# Fitting a helical minibinder to a DinB family protein

The site on this DinB family protein from Paenibacillaceae poses a mixed chemical problem. Its helices display tyrosine rings and aliphatic side chains, which need nonpolar cover, while nearby loops expose serine hydroxyls and backbone groups, which need hydrogen bonds if they are to give up water. A 67-residue minibinder has to accommodate both kinds of surface at once.

Target sequence: MSEVKTIIDTFRSITTWSNQFNTLDDTAWFKPIEEGKASTAEIISHLMNWDQYLITYGIPAVQRGEGIVFPDFDPYNAIAYSYAKSGVSKSQLLVEFNATRLELCELLHEMGEETLRKPITANGDELCPHTGTPFSILSIIQDFIHHDTHHKNQIEEVLQTIVVHNSPV

Starting binder sequence: SKQNIDGLKALIKMIEALIPRIERRIEKIKASDEEDKEEQIKLAEEAIEDLKEILAISKALLEEELQ

Nothing here is measured: every structure is predicted, and every binding outcome is inferred from those predictions.

In the starting model, the binder's first helix runs from target Val69, past Tyr57, Tyr76, Ile79 and Tyr83, to the loop around Ser86. Its second helix meets the same loop and target Ala78, Ile79 and Ser82. Each variant makes one change to the current lead, the best design so far, and is compared with it.

## L43A

In silico, L43A should lower affinity for the target. Leu43, in the binder's second helix, rests against target Ser86 and Gly87, whereas alanine only grazes these residues and Lys85. A lone methyl group probably covers too little of the loop. The starting design remains the current lead.

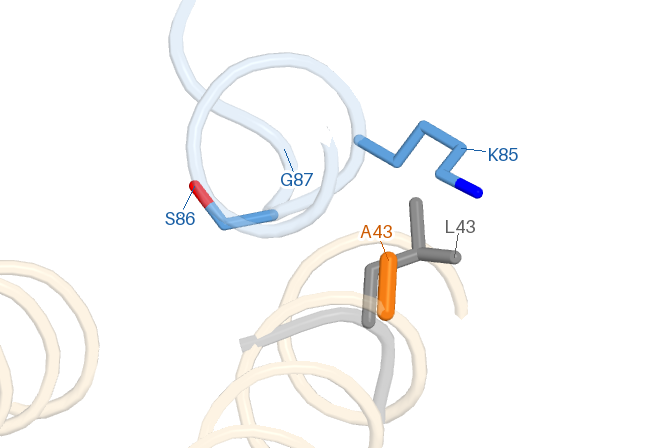
L43A beside target Lys85, Ser86 and Gly87, with the old side chain in gray, the new one in orange and target residues in blue. The close-ups each come from a single predicted structure, whose polar contacts are dashed; the text follows the consensus of the predictions, so the two can differ.

## L11Y

Carrying L11Y, the predicted complex appears far less stable than that of the current lead. Leu11, in the binder's first helix, lies against a nonpolar patch of target Pro75, Tyr76 and Ile79. With tyrosine, no reliable binding arrangement emerges, so there are no new contacts to interpret. The rigid ring may simply be too large, and the change is dropped.

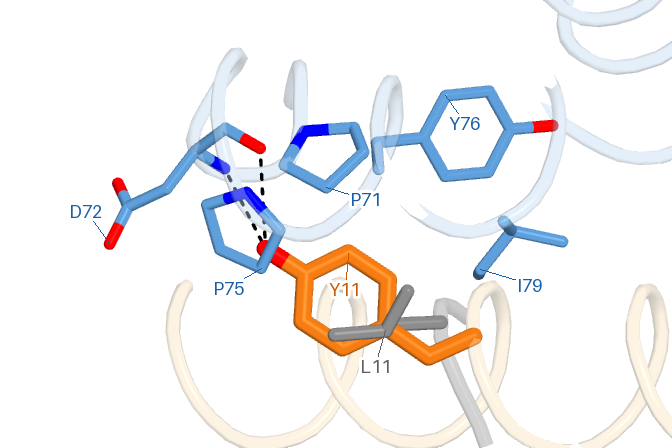
L11Y with target Pro71, Asp72, Pro75, Tyr76 and Ile79.

## L11I

Against the current lead, L11I is predicted to win on binding. Binder Ile11 keeps the contact with target Pro75 but exchanges Tyr76 and Ile79 for Pro71. Isoleucine has the same size as leucine and branches closer to the backbone, so the gain plausibly comes from a shape better suited to the proline rings. L11I is carried forward.

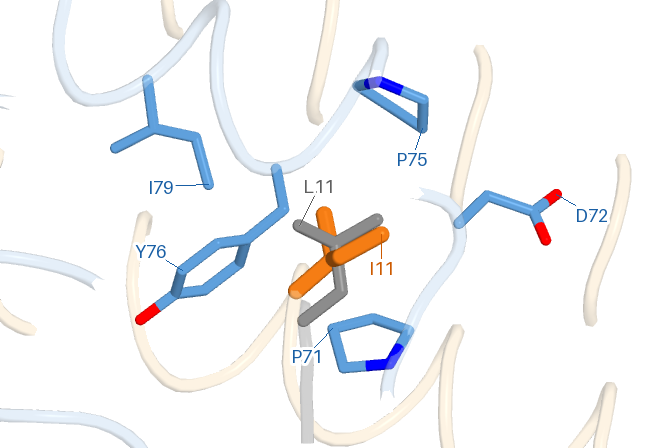
L11I with target Pro71, Asp72, Pro75, Tyr76 and Ile79.

## R25Y

The expected effect of R25Y is to reduce binding. Arg25, in the binder's first helix, hydrogen-bonds to both the backbone and side chain of target Ser86 and leans on Val88. With tyrosine, the binder sits differently, and the ring meets target Ala99 and Leu102. Tyrosine cannot reproduce arginine's array of hydrogen-bond donors, which may help locate the binder on the loop. Arg25 stays.

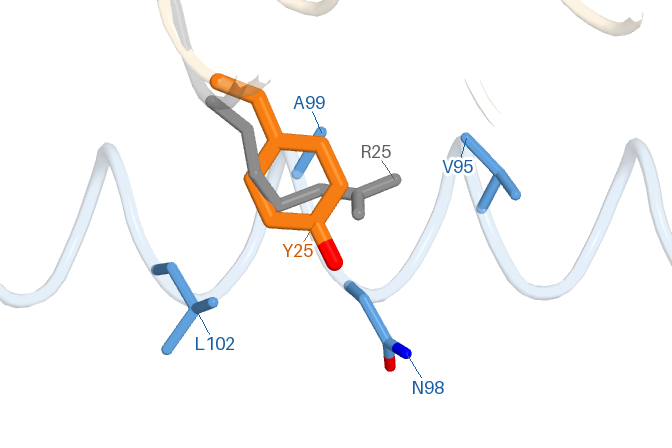
R25Y near target Val95, Asn98, Ala99 and Leu102, with the old binder overlaid on the new pose.

## I11W

Relative to the current lead, I11W is predicted to make a much poorer binder. Binder Ile11 fits against target Pro71 and Pro75, but the tryptophan variant cannot be placed on the target with confidence. Together with the tyrosine result, this suggests that the position has room for a compact aliphatic group and little more. Ile11 is retained.

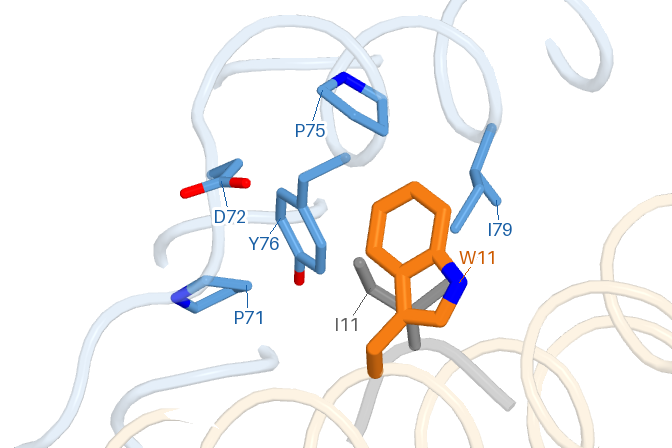
I11W with target Pro71, Asp72, Pro75, Tyr76 and Ile79.

## G7F

If G7F were made, the models suggest that binding would be severely compromised. Gly7, in the binder's first helix, only brushes target Val69 and Pro71. Phenylalanine settles onto Pro71, while binder Ile11 shifts from that proline to target Tyr76. Binder Gln3 and Ala10 lose their respective contacts with target Asn123 and Tyr53.

Target Glu66 gains a salt bridge with binder Lys2, but also comes close to the like charge of binder Asp6. The ring seems to make room for itself by disturbing its neighbours, so the space beside a glycine is not necessarily free to fill. Gly7 stays.

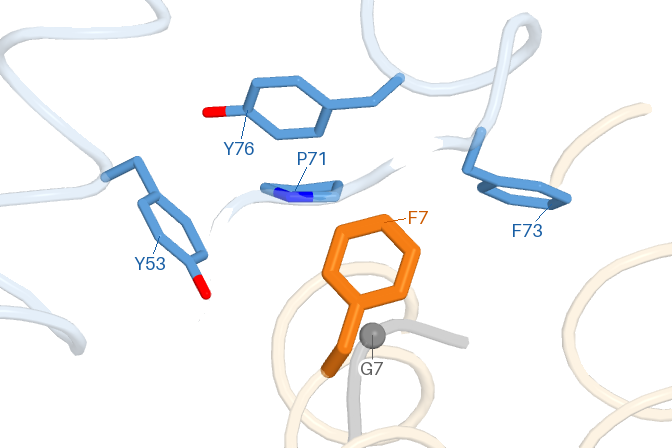
G7F among target Tyr53, Pro71, Phe73 and Tyr76.

## L43N

In silico, L43N should sharply lower affinity. Where binder Leu43 covers target Ser86 and Gly87, asparagine makes only glancing contact with the loop. Binder Arg25 also loses its hydrogen bond to the backbone of target Ser86. A polar side chain can look appropriate beside a polar loop, yet this amide gains no hydrogen bond to offset the lost packing. The change is discarded.

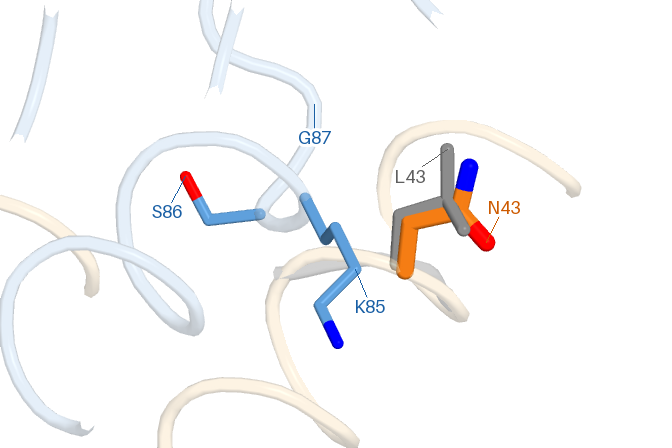
L43N beside target Lys85, Ser86 and Gly87.

## A44V

With A44V, the modelled complex appears much less stable than that of the current lead. Ala44, in the binder's second helix, forms a backbone-to-backbone hydrogen bond with target Ser86. Valine loses that bond and scarcely meets the serine. Main chains must approach closely to bond, and valine's extra methyl groups probably hold them apart. Ala44 is kept.

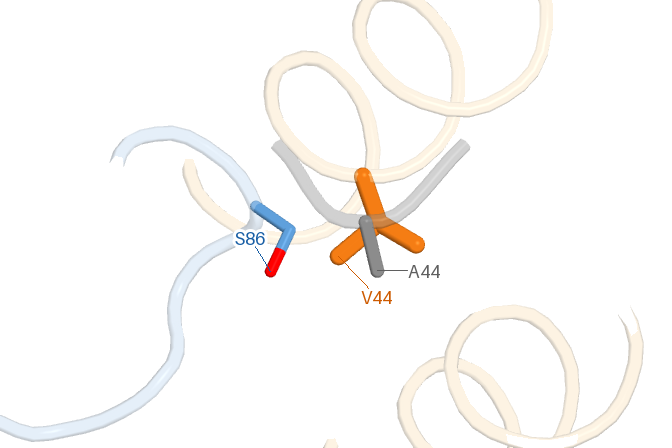
A44V next to target Ser86.

## L18K

Against the current lead, L18K is predicted to lose heavily on binding. Leu18, in the binder's first helix, sits against target Tyr83. Lysine keeps that contact and adds a hydrogen bond to target Asn49. Binder Met14 and Ile22 gain contacts with target Asn49 and Ser86, respectively, while binder Leu43 loses target Gly87.

These contacts alone do not explain so large a loss. One possibility is that partly burying lysine's charge costs more than the hydrogen bond repays. Leu18 stays.

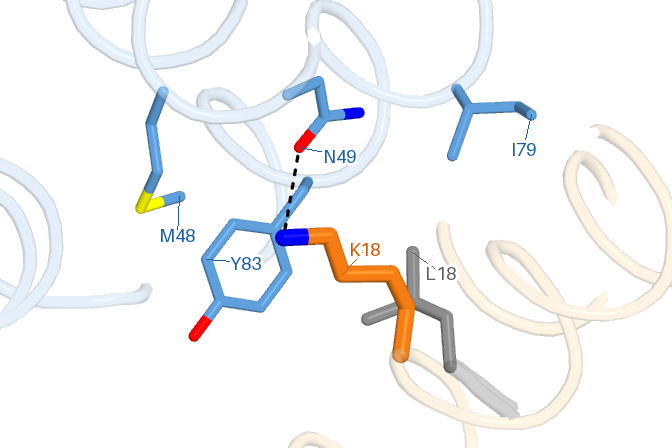
L18K among target Met48, Asn49, Ile79 and Tyr83.

## L43I

The computed effect of L43I is to reduce binding greatly. Binder Ile43 still meets target Ser86 but lacks leucine's contact with Gly87, and the backbone hydrogen bond between binder Ala44 and target Ser86 disappears. Farther away, binder Ile11 gains contact with target Ile79. Branching near the backbone may obstruct the close approach to the loop. The swap favoured at binder position 11 is therefore rejected here.

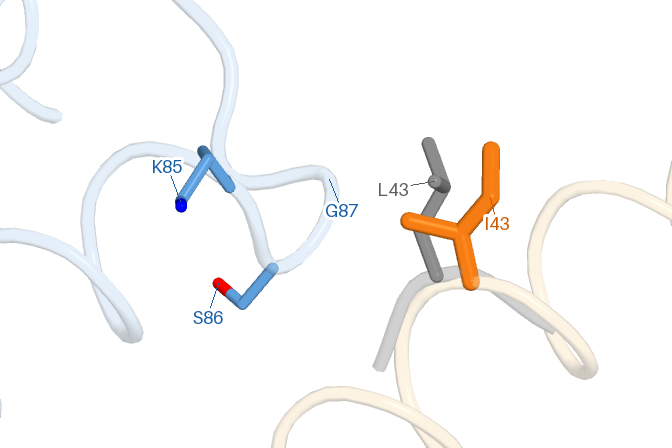
L43I beside target Lys85, Ser86 and Gly87.

## Q3E

Relative to the current lead, Q3E is predicted to give a roughly equivalent binder. At the start of the binder's first helix, glutamine and glutamate both lie against target Val69 and Asn123. Their shapes are nearly identical, and the added charge seems to matter little at this end of the interface. With no clear gain, Gln3 remains.

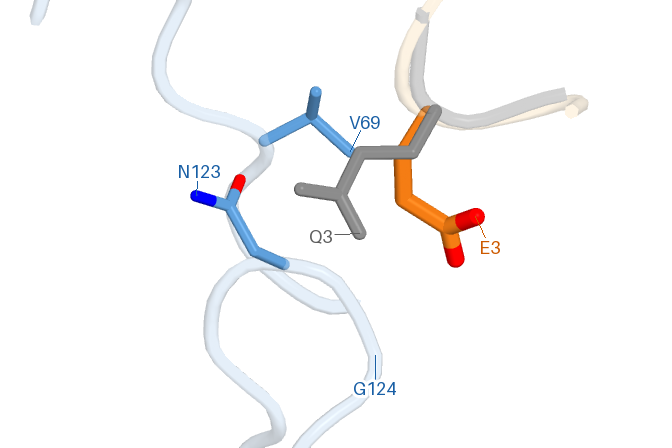
Q3E near target Val69, Asn123 and Gly124.

## K13R

If K13R were made, predicted binding would be essentially untouched. In this comparison, Lys13 of the binder's first helix only skims target Tyr57, while arginine makes fuller contact. Its flat guanidinium group suits an aromatic neighbour, but a plausible new contact need not bring a net benefit. The current lead keeps Lys13.

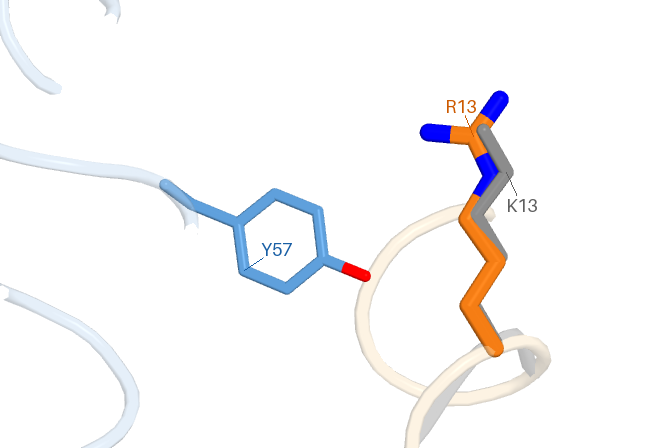
K13R next to target Tyr57.

## A47V

In silico, A47V should lower affinity substantially. Ala47, in the binder's second helix, tucks against target Ser86. With valine, the binder adopts another pose, in which this residue meets target Arg12. As at binder position 44, one helical turn away, the original fit probably leaves room for little beyond a methyl group. Ala47 is retained.

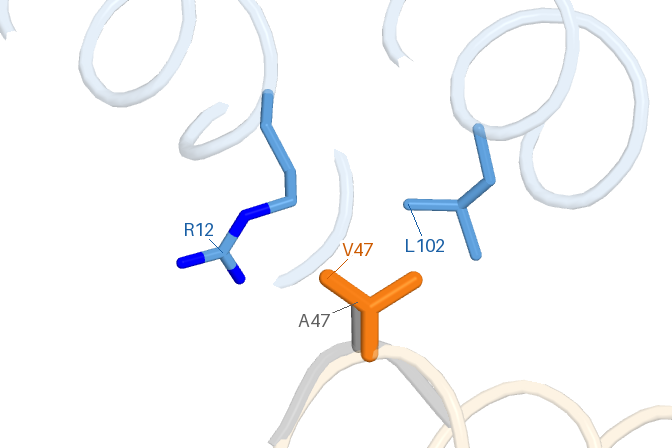
A47V near target Arg12 and Leu102, with the old binder overlaid on the new pose.

## L51F

Carrying L51F, the computed complex appears far less stable than that of the current lead. Leu51, in the binder's second helix, nestles against target Ile79 and Ser82. The phenylalanine variant yields no trustworthy placement, leaving the cause uncertain. Both side chains are hydrophobic, so the ring's size and flat shape are the likelier problem. Leu51 stays.

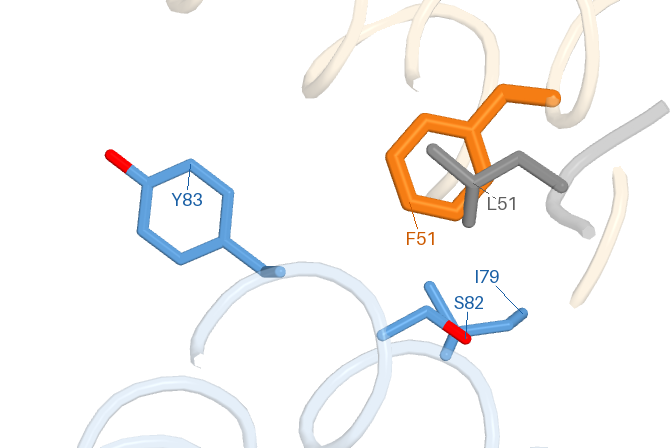
L51F with target Ile79, Ser82 and Tyr83.

## Q40R

Against the current lead, Q40R is expected to win on binding. Gln40, in the binder's second helix, hardly reaches target Ser86, whereas arginine hydrogen-bonds to the backbone of target Gly87. Its longer side chain presumably brings a donor within reach of the carbonyl oxygen without crowding the loop. Q40R is carried forward alongside L11I.

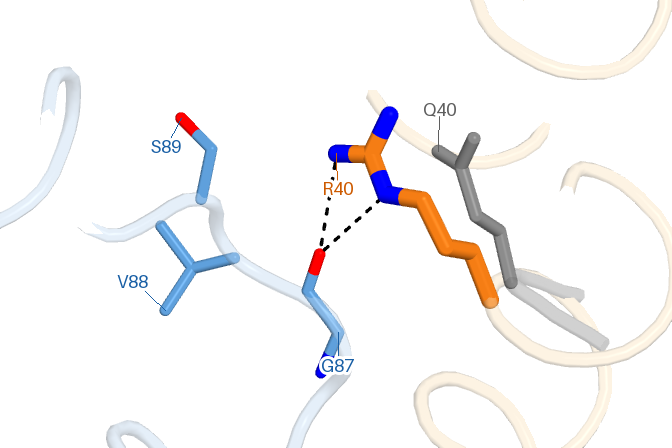
Q40R beside target Gly87, Val88 and Ser89.

## M14F

What M14F does to predicted binding is essentially nothing. Met14, in the binder's first helix, contacts target Gln52, Tyr57 and Tyr76. Phenylalanine keeps Gln52 and Tyr76, gives up Tyr57 and picks up target Asn49 and Ile79. This part of the surface apparently accepts a ring, with gains and losses roughly cancelling. Met14 is kept.

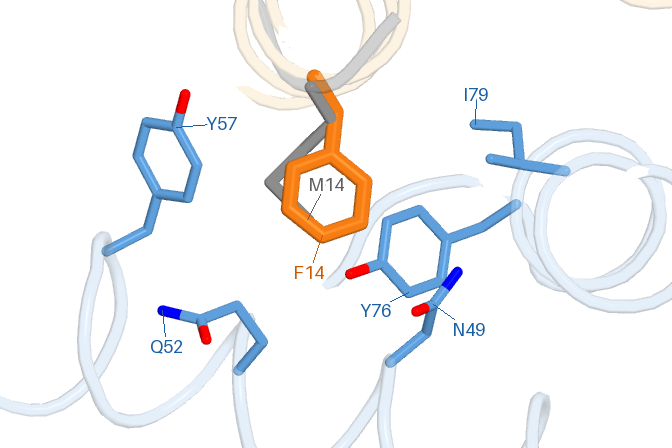
M14F among target Asn49, Gln52, Tyr57, Tyr76 and Ile79.

## L11I/Q40R

The best design overall is L11I/Q40R. It is predicted to bind better than the starting design, and its interface is modelled with confidence.

Final binder sequence: SKQNIDGLKAIIKMIEALIPRIERRIEKIKASDEEDKEERIKLAEEAIEDLKEILAISKALLEEELQ

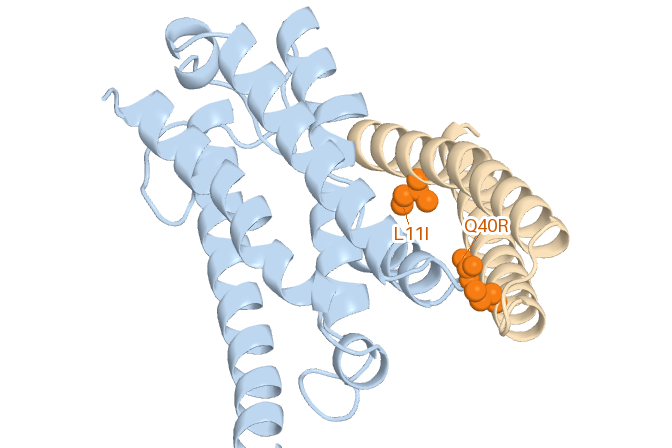
The whole L11I/Q40R complex, with the target in pale blue, the binder in pale orange and the changed side chains as orange spheres.

## What this target wants from a binder

Along the target's nonpolar surface, the predictions favour aliphatic side chains of the appropriate shape: binder Ile11 against target Pro71 and Pro75, binder Leu18 against target Tyr83, and binder Leu51 against target Ile79 and Ser82. They disfavour the aromatic rings tried at binder positions 7, 11 and 51, and lysine at 18. Binder positions 3, 13 and 14 are more forgiving, accepting glutamate, arginine and phenylalanine, respectively. The model also places binder Ile15 on target Ile79, binder Ile22 on target Tyr83 and binder Arg21 in a salt bridge with target Glu96, although no variant tests these positions.

At the target's Ser86 and Gly87 loop, the predictions favour a close approach secured by hydrogen bonds. On the binder, that means long donors at Arg25 and Arg40, small side chains at Ala44 and Ala47, and leucine at position 43 in preference to alanine, asparagine or isoleucine. The changes to avoid here are those that remove a donor, uncover the loop or add branching close to the binder's backbone.